# Reading a minibinder interface on ApaG, swap by swap

The starting design is a 79-residue minibinder that lays its strands and loops against a β-sheet face of the protein ApaG.

ApaG sequence: MATQITDGVKVSVETVYQPEYSNPENEHFMFAYRITIENLGDYSVQLLRRHWHIFDSNGTHREVEGEGVVGQQPIIEPGEQHEYVSGCNLKSDMGTMGGTYQMLREFDGSLFEVNIPKFDLIAPHRLN

Starting binder: RPLTFKTLEEAKEEMKKRGYKAIYVFFYKDEDDEIMAKALVFDEELQAVASVGPMSKEEVEKYGVNLDKGILAIMIPLN

Computed backbone of the complex, before any changes:
């Protein structure tokens, strides 16, 4: 599990390889990741956009940017958290993900970026 | 072994009864660049315990997914 705090917003990531939904012979490695976003600050924040950098050990680098997470733009009240699961497919058995969220501060309408800690995507046979 | 359901509605009903909190619909491209979808339910260890399959083209299209804009998954709450 990787964790990082930016401006009172704590982001934690857990990842699990999904063997039932992968096919190594066809270069298809699926990983699920669970993200927990905790508002440690004093004011409500809203997640507006995400920006991912995805590295596959086959040498490719992808960027994914869009509104929300899993179809949602959650408002996270002080002391509360939001949790979601999403997925990433790699063509190799190893890679990394990292990026940022664009957040909105409720009290003044300002935007700020929150870091998503870099984390590994590794299929279990690679961990030997 | 994940449980397999024919429809998303069947999965919603059963997984809610079993105490799960969400179904996640994942979007991806197949070998022919067609947008496909699968829905999964996960346990606390992030292992898939249920799936819905196969999702019809009509079900996929109603989500209006654009993978170039980064919509890879949608969460459906069960509570």
């Amino acid at each position: 599990m990787a964790t990082q705090i930016t401006d009172g917003v704590k982001v934690s990531v857990e990842t699990v390889y999904q063997p039932e939904y992968s096919n190594p012979e066809n270069e298809h490695f699926m990983f699920a990741y669970r993200i927990t976003i905790e508002n440690l600050g004093d004011y409500s924040v809203q997640l507006l956009r995400r920006h991912w950098h995805i590295f596959d050990s086959n040498g490719t680098h992808r960027e994914v940017e869009g509104e929300g997470v899993v179809g949602q733009q959650p408002i996270i009240e002080p002391g509360e958290q939001h949790e979601y699961v999403s997925g990433c497919n790699l063509k190799s058995d190893m890679g990394t993900m990292g990026g940022t969220y664009q957040m909105l501060r409720e009290f003044d309408g300002s935007l700020f970026e929150v870091n998503i800690p870099k984390f590994d995507l590794i299929a279990p046979h690679r961990l030997n | 072994r994940p449980l397999t359901f024919k429809t998303l509605e069947e999965a919603k009903e059963e997984m809610k009864k079993r105490g799960y909190k969400a179904i996640y619909v994942f979007f991806y491209k197949d070998e022919d660049d067609e947008i496909m979808a699968k829905a999964l339910v996960f346990d606390e260890e992030l292992q898939a315990v249920a799936s819905v399959g196969p999702m019809s083209k009509e079900e996929v299209e109603k989500y209006g997914v654009n993978l170039d804009k980064g919509i890879l998954a949608i969460m459906i709450p069960l509570n």

Binder Leu46 reaches from a loop into a patch that includes target Val16, Ala32, Tyr33 and Val85. Binder Tyr24, Phe26 and Phe42 together cover target Met30, Ala32 and Val85 through Gly87. Target Tyr21 meets binder Lys38, Leu40, Ala48 and Ser51, while binder Met75 pairs backbone to backbone with target Val70.

All structures and changes in binding here come from computation, not experiment. Each variant is made from, and compared with, the best design so far, called the reference. Swaps always name binder residues.

## The sheet face and its rim

The variant p.Tyr24Arg/p.Lys69Asn scores below the starting design. Arg24 still lies against target Val85, and Asn69 keeps a faint contact with target Glu65, but binder Leu46 loses target Thr15 and Ala32. An aromatic ring may suit the nonpolar valine better than arginine does, though the swaps are not separated.

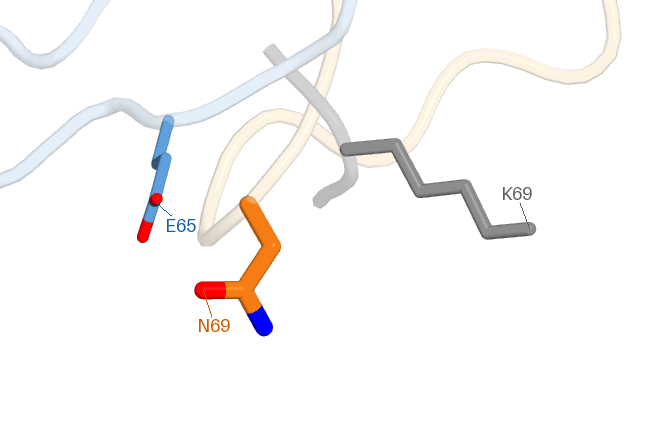
The p.Lys69Asn swap near target Glu65, with the old side chain gray, the new one orange and the target blue. These views use one predicted model apiece and draw its polar contacts as dashes; the text follows the consensus of the predictions, so the two can differ.

With p.Glu31Asp/p.Ile71Asp comes a predicted gain, and both swaps enter the reference. Position 31 has no stable target contact before or after. Ile71 grazes target Arg50, whereas Asp71 also brushes Arg62 and Val64. A carboxylate plausibly suits these arginines, even though binder Gly70 gives up its backbone hydrogen bond to Arg50.

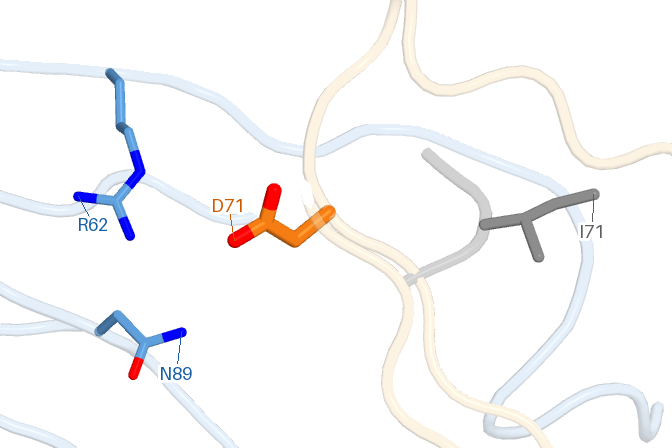
The p.Ile71Asp swap with target Arg62 and Asn89, the old binder overlaid on the new pose.

Next, p.Ala50Met/p.Leu72Lys gives a large predicted loss. In the reference, Ala50 skims target Tyr21 and Leu72 skims target Arg50. The variant cannot be placed reliably, so crowding at the tyrosine and repulsion from the arginine are only guesses.

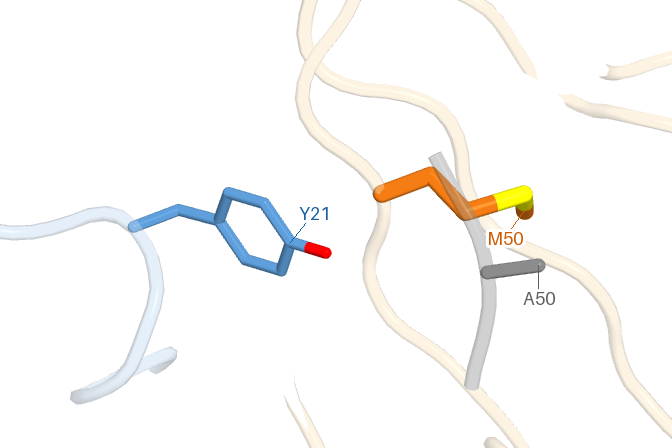
The p.Ala50Met swap beside target Tyr21, with the variant overlaid on the earlier pose.

The pair p.Phe26Met/p.Phe42Ile underperforms in silico. Met26 keeps target Gly87 but lets go of Met30 and Ser86, while Ile42 keeps target Val85 but loses Ala32. Binder Tyr28 gains a contact with target His28, which does not make up the difference. This surface seems to favor broad rings over other hydrophobic shapes.

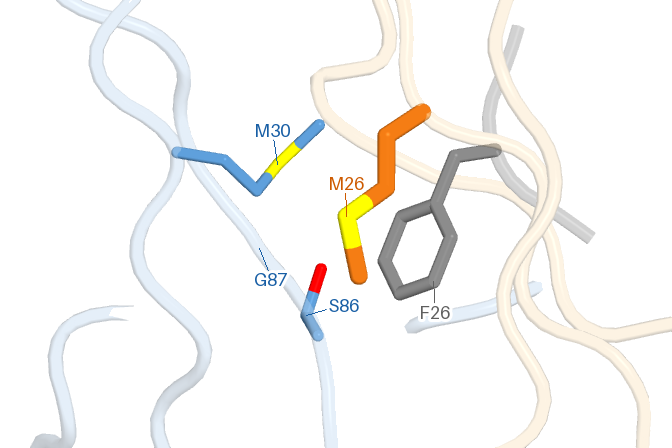
The p.Phe26Met swap with target Met30, Ser86 and Gly87.

The variant p.Tyr28Phe/p.Ala73Ser is a better predicted binder and becomes the reference. Neither ring at position 28 holds a steady contact in this comparison. Ala73 only brushes target Val70, Gly71 and Ser86, but Ser73 hydrogen-bonds to Ser86. That small polar partner is a likely contributor, although the swaps arrive together.

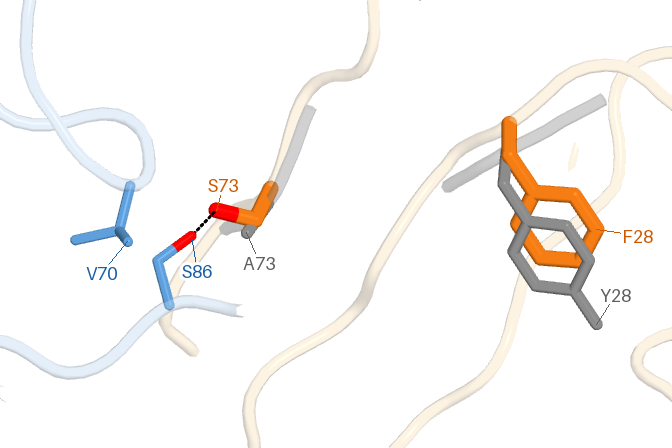
The p.Ala73Ser and p.Tyr28Phe swaps, shown with target Val70 and Ser86.

## Around target Val64, Ser86 and Tyr21

On its own, p.Gly70Pro scores far below the reference. The glycine lightly meets target Glu63 and Val64, while proline finds no lasting partner. Proline restricts the backbone and lacks an amide hydrogen, so this binder loop may need a shape that glycine allows.

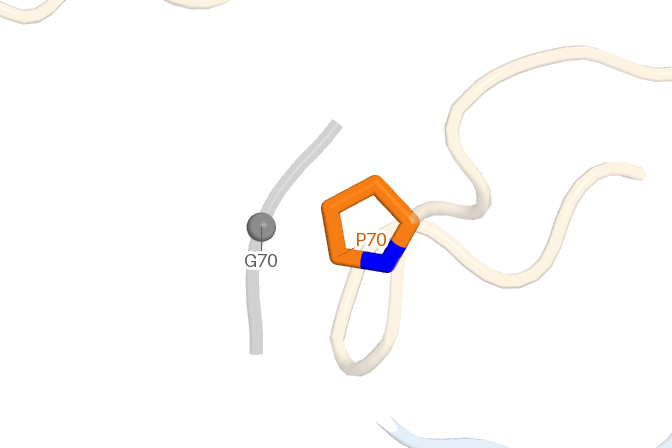
The p.Gly70Pro swap, with the old binder overlaid on the new pose and no target residue close enough to draw.

A much weaker binder is expected from p.Ala50Arg/p.Leu72Arg. The original residues sit at the fringe of target Tyr21 and Arg50, and again no trustworthy pose emerges. Long side chains at 50, positive charge at 72, or both may be responsible.

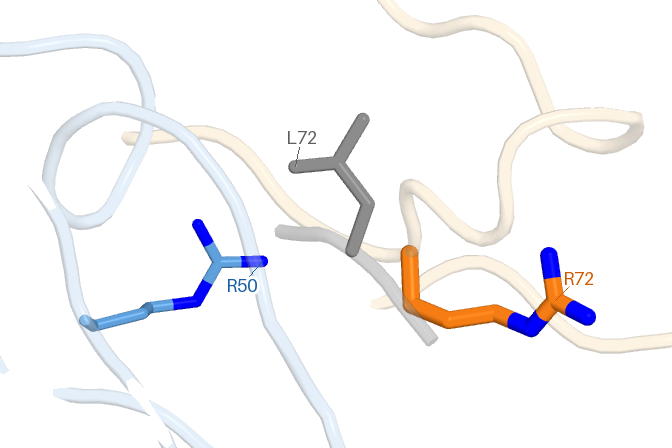
The p.Leu72Arg swap near target Arg50, with the variant overlaid on the earlier pose.

The combination p.Glu45Asp/p.Ser73Asp brings a large predicted loss. Position 45 stays marginally in touch with target Val16. Asp73 retains the hydrogen bond to target Ser86 and adds contact with Val70, so the contacts do not explain the drop. One possibility is the cost of stripping water from a charge beside valine.

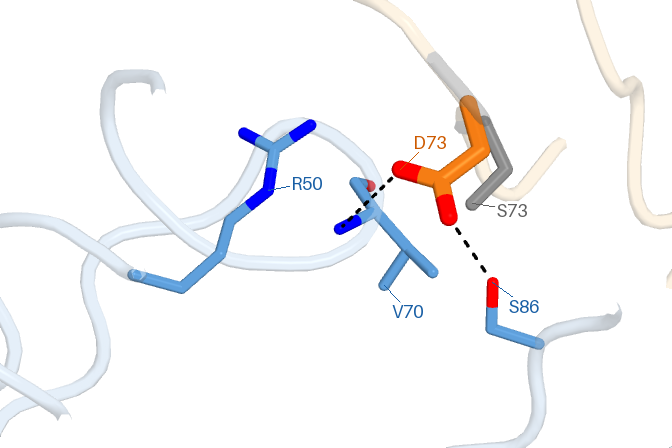
The p.Ser73Asp swap among target Arg50, Val70 and Ser86.

The single swap p.Ser51Lys makes a far poorer predicted binder. Serine both rests against target Tyr21 and hydrogen-bonds to it; lysine keeps the contact without the bond. A compact hydroxyl appears to fit here better than a long, charged chain.

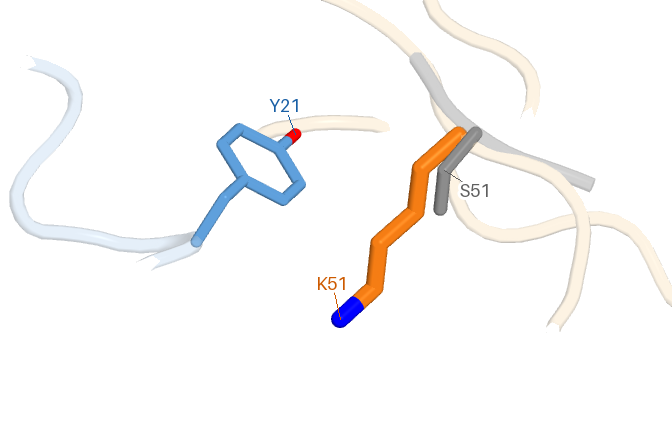
The p.Ser51Lys swap against target Tyr21.

## Along the target's Val85 strand and Glu65

In silico, p.Gln47Asn/p.Asp71Ile underperforms by a wide margin. The shorter Asn47 loses glutamine's light contacts with target Val16 and Gln18, and neighboring binder Leu46 loses target Ala32. Ile71 settles against target Cys88 instead of brushing Arg50 and Val64. This fits a preference for aspartate at 71, though that position never changes alone.

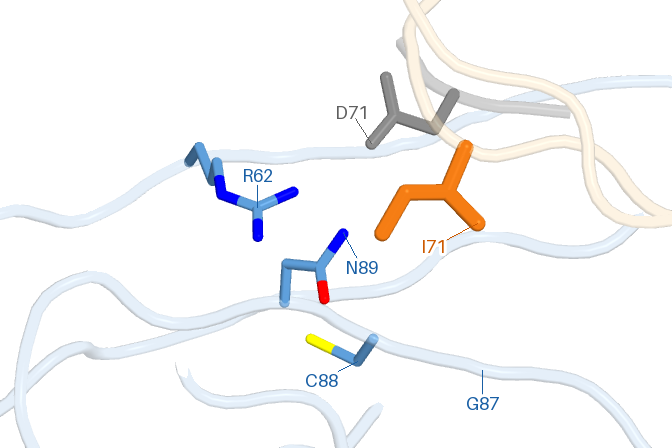
The p.Asp71Ile swap with target Arg62, Gly87, Cys88 and Asn89.

The variant p.Tyr24Phe/p.Glu44Asp scores far below the reference. Without the hydroxyl, position 24 keeps target Val85 but no longer reaches Val70. Asp44 preserves the backbone hydrogen bond to target Arg34. The visible change points toward the tyrosine, but shortening the acid may also matter.

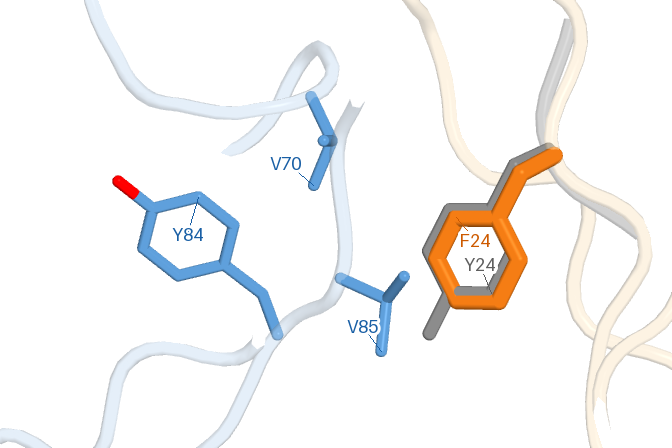
The p.Tyr24Phe swap with target Val70, Tyr84 and Val85.

The swap p.Lys69Asp outperforms the reference in silico and is carried forward. Lys69 shares a backbone hydrogen bond with target Glu65, which Asp69 hardly reaches, while binder Ser73 gains closer packing with target Ser86. These contacts offer no clear explanation, though a more negative loop might complement target Arg50 and Arg62.

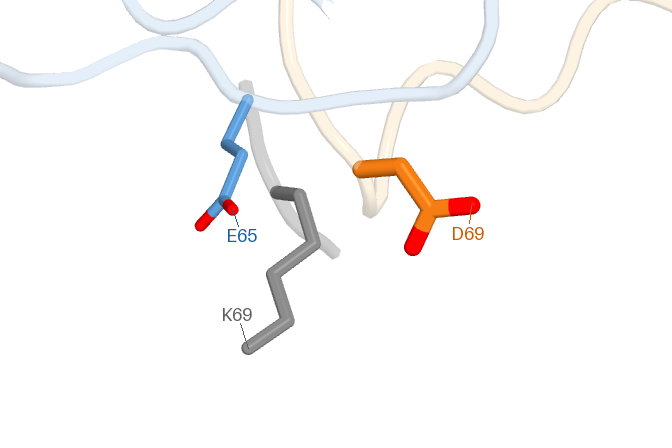
The p.Lys69Asp swap beside target Glu65.

## Target Val70 and the binder's N-terminus

For p.Ile74Val, the predicted loss is large. Both side chains only graze target Val70, yet the pose shifts. Binder Pro2 and Leu3 lose their hold on target Tyr21, and binder Phe26 trades target Cys88 for Ser86. Isoleucine may help seat the binder indirectly.

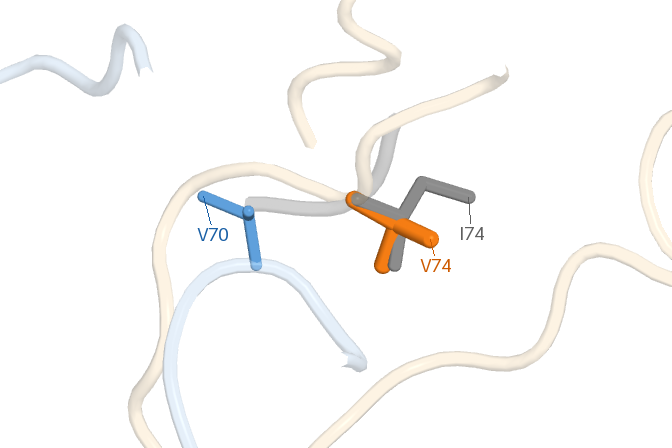
The p.Ile74Val swap near target Val70.

The variant p.Arg1Met is expected to be a much weaker binder. Neither residue steadily engages the target, so there is no direct explanation. Here too, binder Pro2 and Leu3 release target Tyr21 and binder Phe26 loses target Cys88, suggesting an effect on the overall fit.

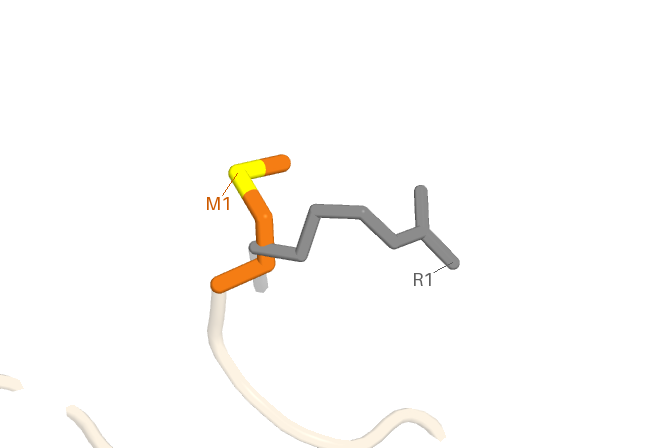
The p.Arg1Met swap, with the old binder overlaid on the new pose and no target residue within drawing range.

With p.Pro2Lys/p.Ser51Lys, the design scores far below the reference. Lys2 forms a salt bridge with target Glu20 in place of proline's contact with Tyr21. Lys51 still touches that tyrosine, but binder Leu3 loses its backbone hydrogen bond to it. Since p.Ser51Lys alone already gives a large predicted loss, the effect of Lys2 is uncertain; its salt bridge does not rescue the pair.

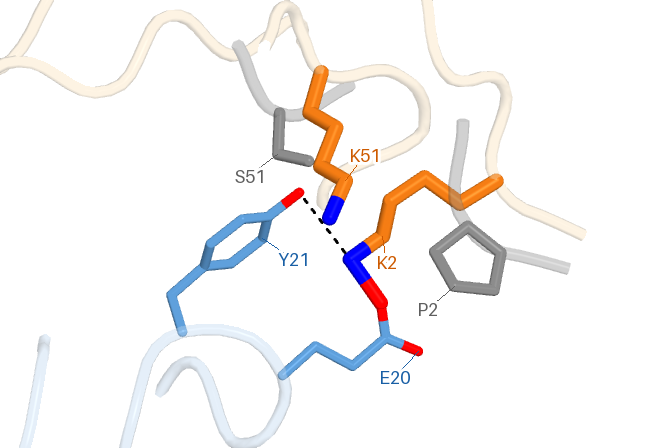
The p.Pro2Lys and p.Ser51Lys swaps with target Glu20 and Tyr21, the old binder overlaid on the new pose.

## The patches under binder Met75 and Leu46

The pair p.Ala50Gly/p.Met75Lys is a far poorer predicted binder. Gly50 keeps the backbone hydrogen bond to target Tyr21, but Lys75 loses both methionine's packing and its backbone pairing with target Val70. A new salt bridge from binder Asp71 to target Arg50 does not compensate. Charge at this nonpolar spot is the likelier cause, although glycine could also loosen its own strand.

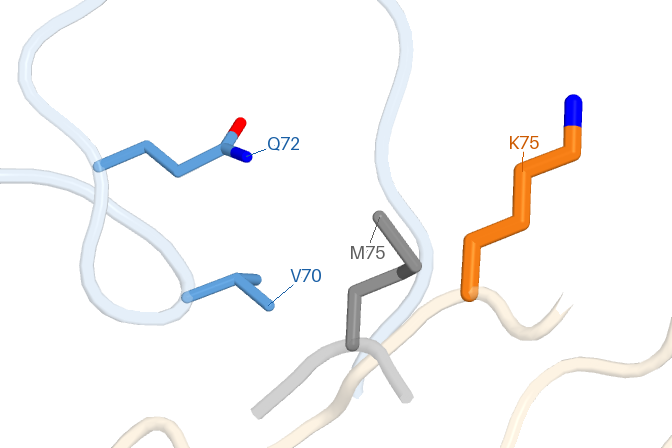
The p.Met75Lys swap with target Val70 and Gln72.

A large predicted loss follows p.Leu46Gly/p.Met75Lys. The variant has no dependable placement on ApaG. Glycine removes the side chain that fills the patch around target Val16, Ala32 and Val85, which is plausibly costly, but its effect cannot be separated from that of Lys75.

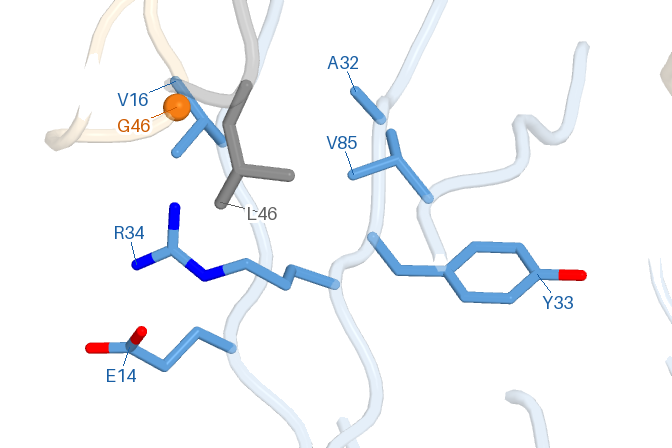
The p.Leu46Gly swap with target Glu14, Val16, Ala32, Tyr33, Arg34 and Val85.

## The whole interface

The best design carries p.Tyr28Phe/p.Glu31Asp/p.Lys69Asp/p.Ile71Asp/p.Ala73Ser. It scores far above the start, and its interface is predicted with confidence.

Final binder: RPLTFKTLEEAKEEMKKRGYKAIYVFFFKDDDDEIMAKALVFDEELQAVASVGPMSKEEVEKYGVNLDDGDLSIMIPLN

In this model, binder Asp71 forms a salt bridge with target Arg62. Binder Phe28 lies against target His28 and Met30, and binder Asp31 hydrogen-bonds to that histidine. None of these interactions is established when the swaps first appear, so they are uncertain explanations for the predicted gains.

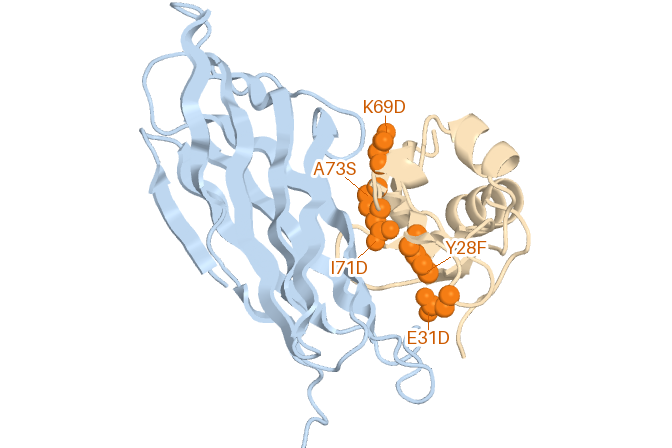
The final complex, with ApaG pale blue, the binder pale orange and side chains that differ from the start as orange spheres.

The predictions favor a binder that covers ApaG's sheet with aromatic rings at Tyr24, Phe26 and Phe42, sets Leu46 over target Val16 and Ala32, and holds nonpolar Met75 against target Val70. Around that core, they favor serines at binder positions 51 and 73, facing target Tyr21 and Ser86, and a loop of Asp69, Gly70 and Asp71 near the target's arginines. Several of these preferences rest on paired swaps.

The predictions disfavor lysine at binder position 51 and proline at 70. Less certainly, they argue against charge at 73 or 75, and against long residues at 50 combined with positive ones at 72. They also favor keeping binder Arg1 and Ile74, which matter in the models despite having little or no contact with the target.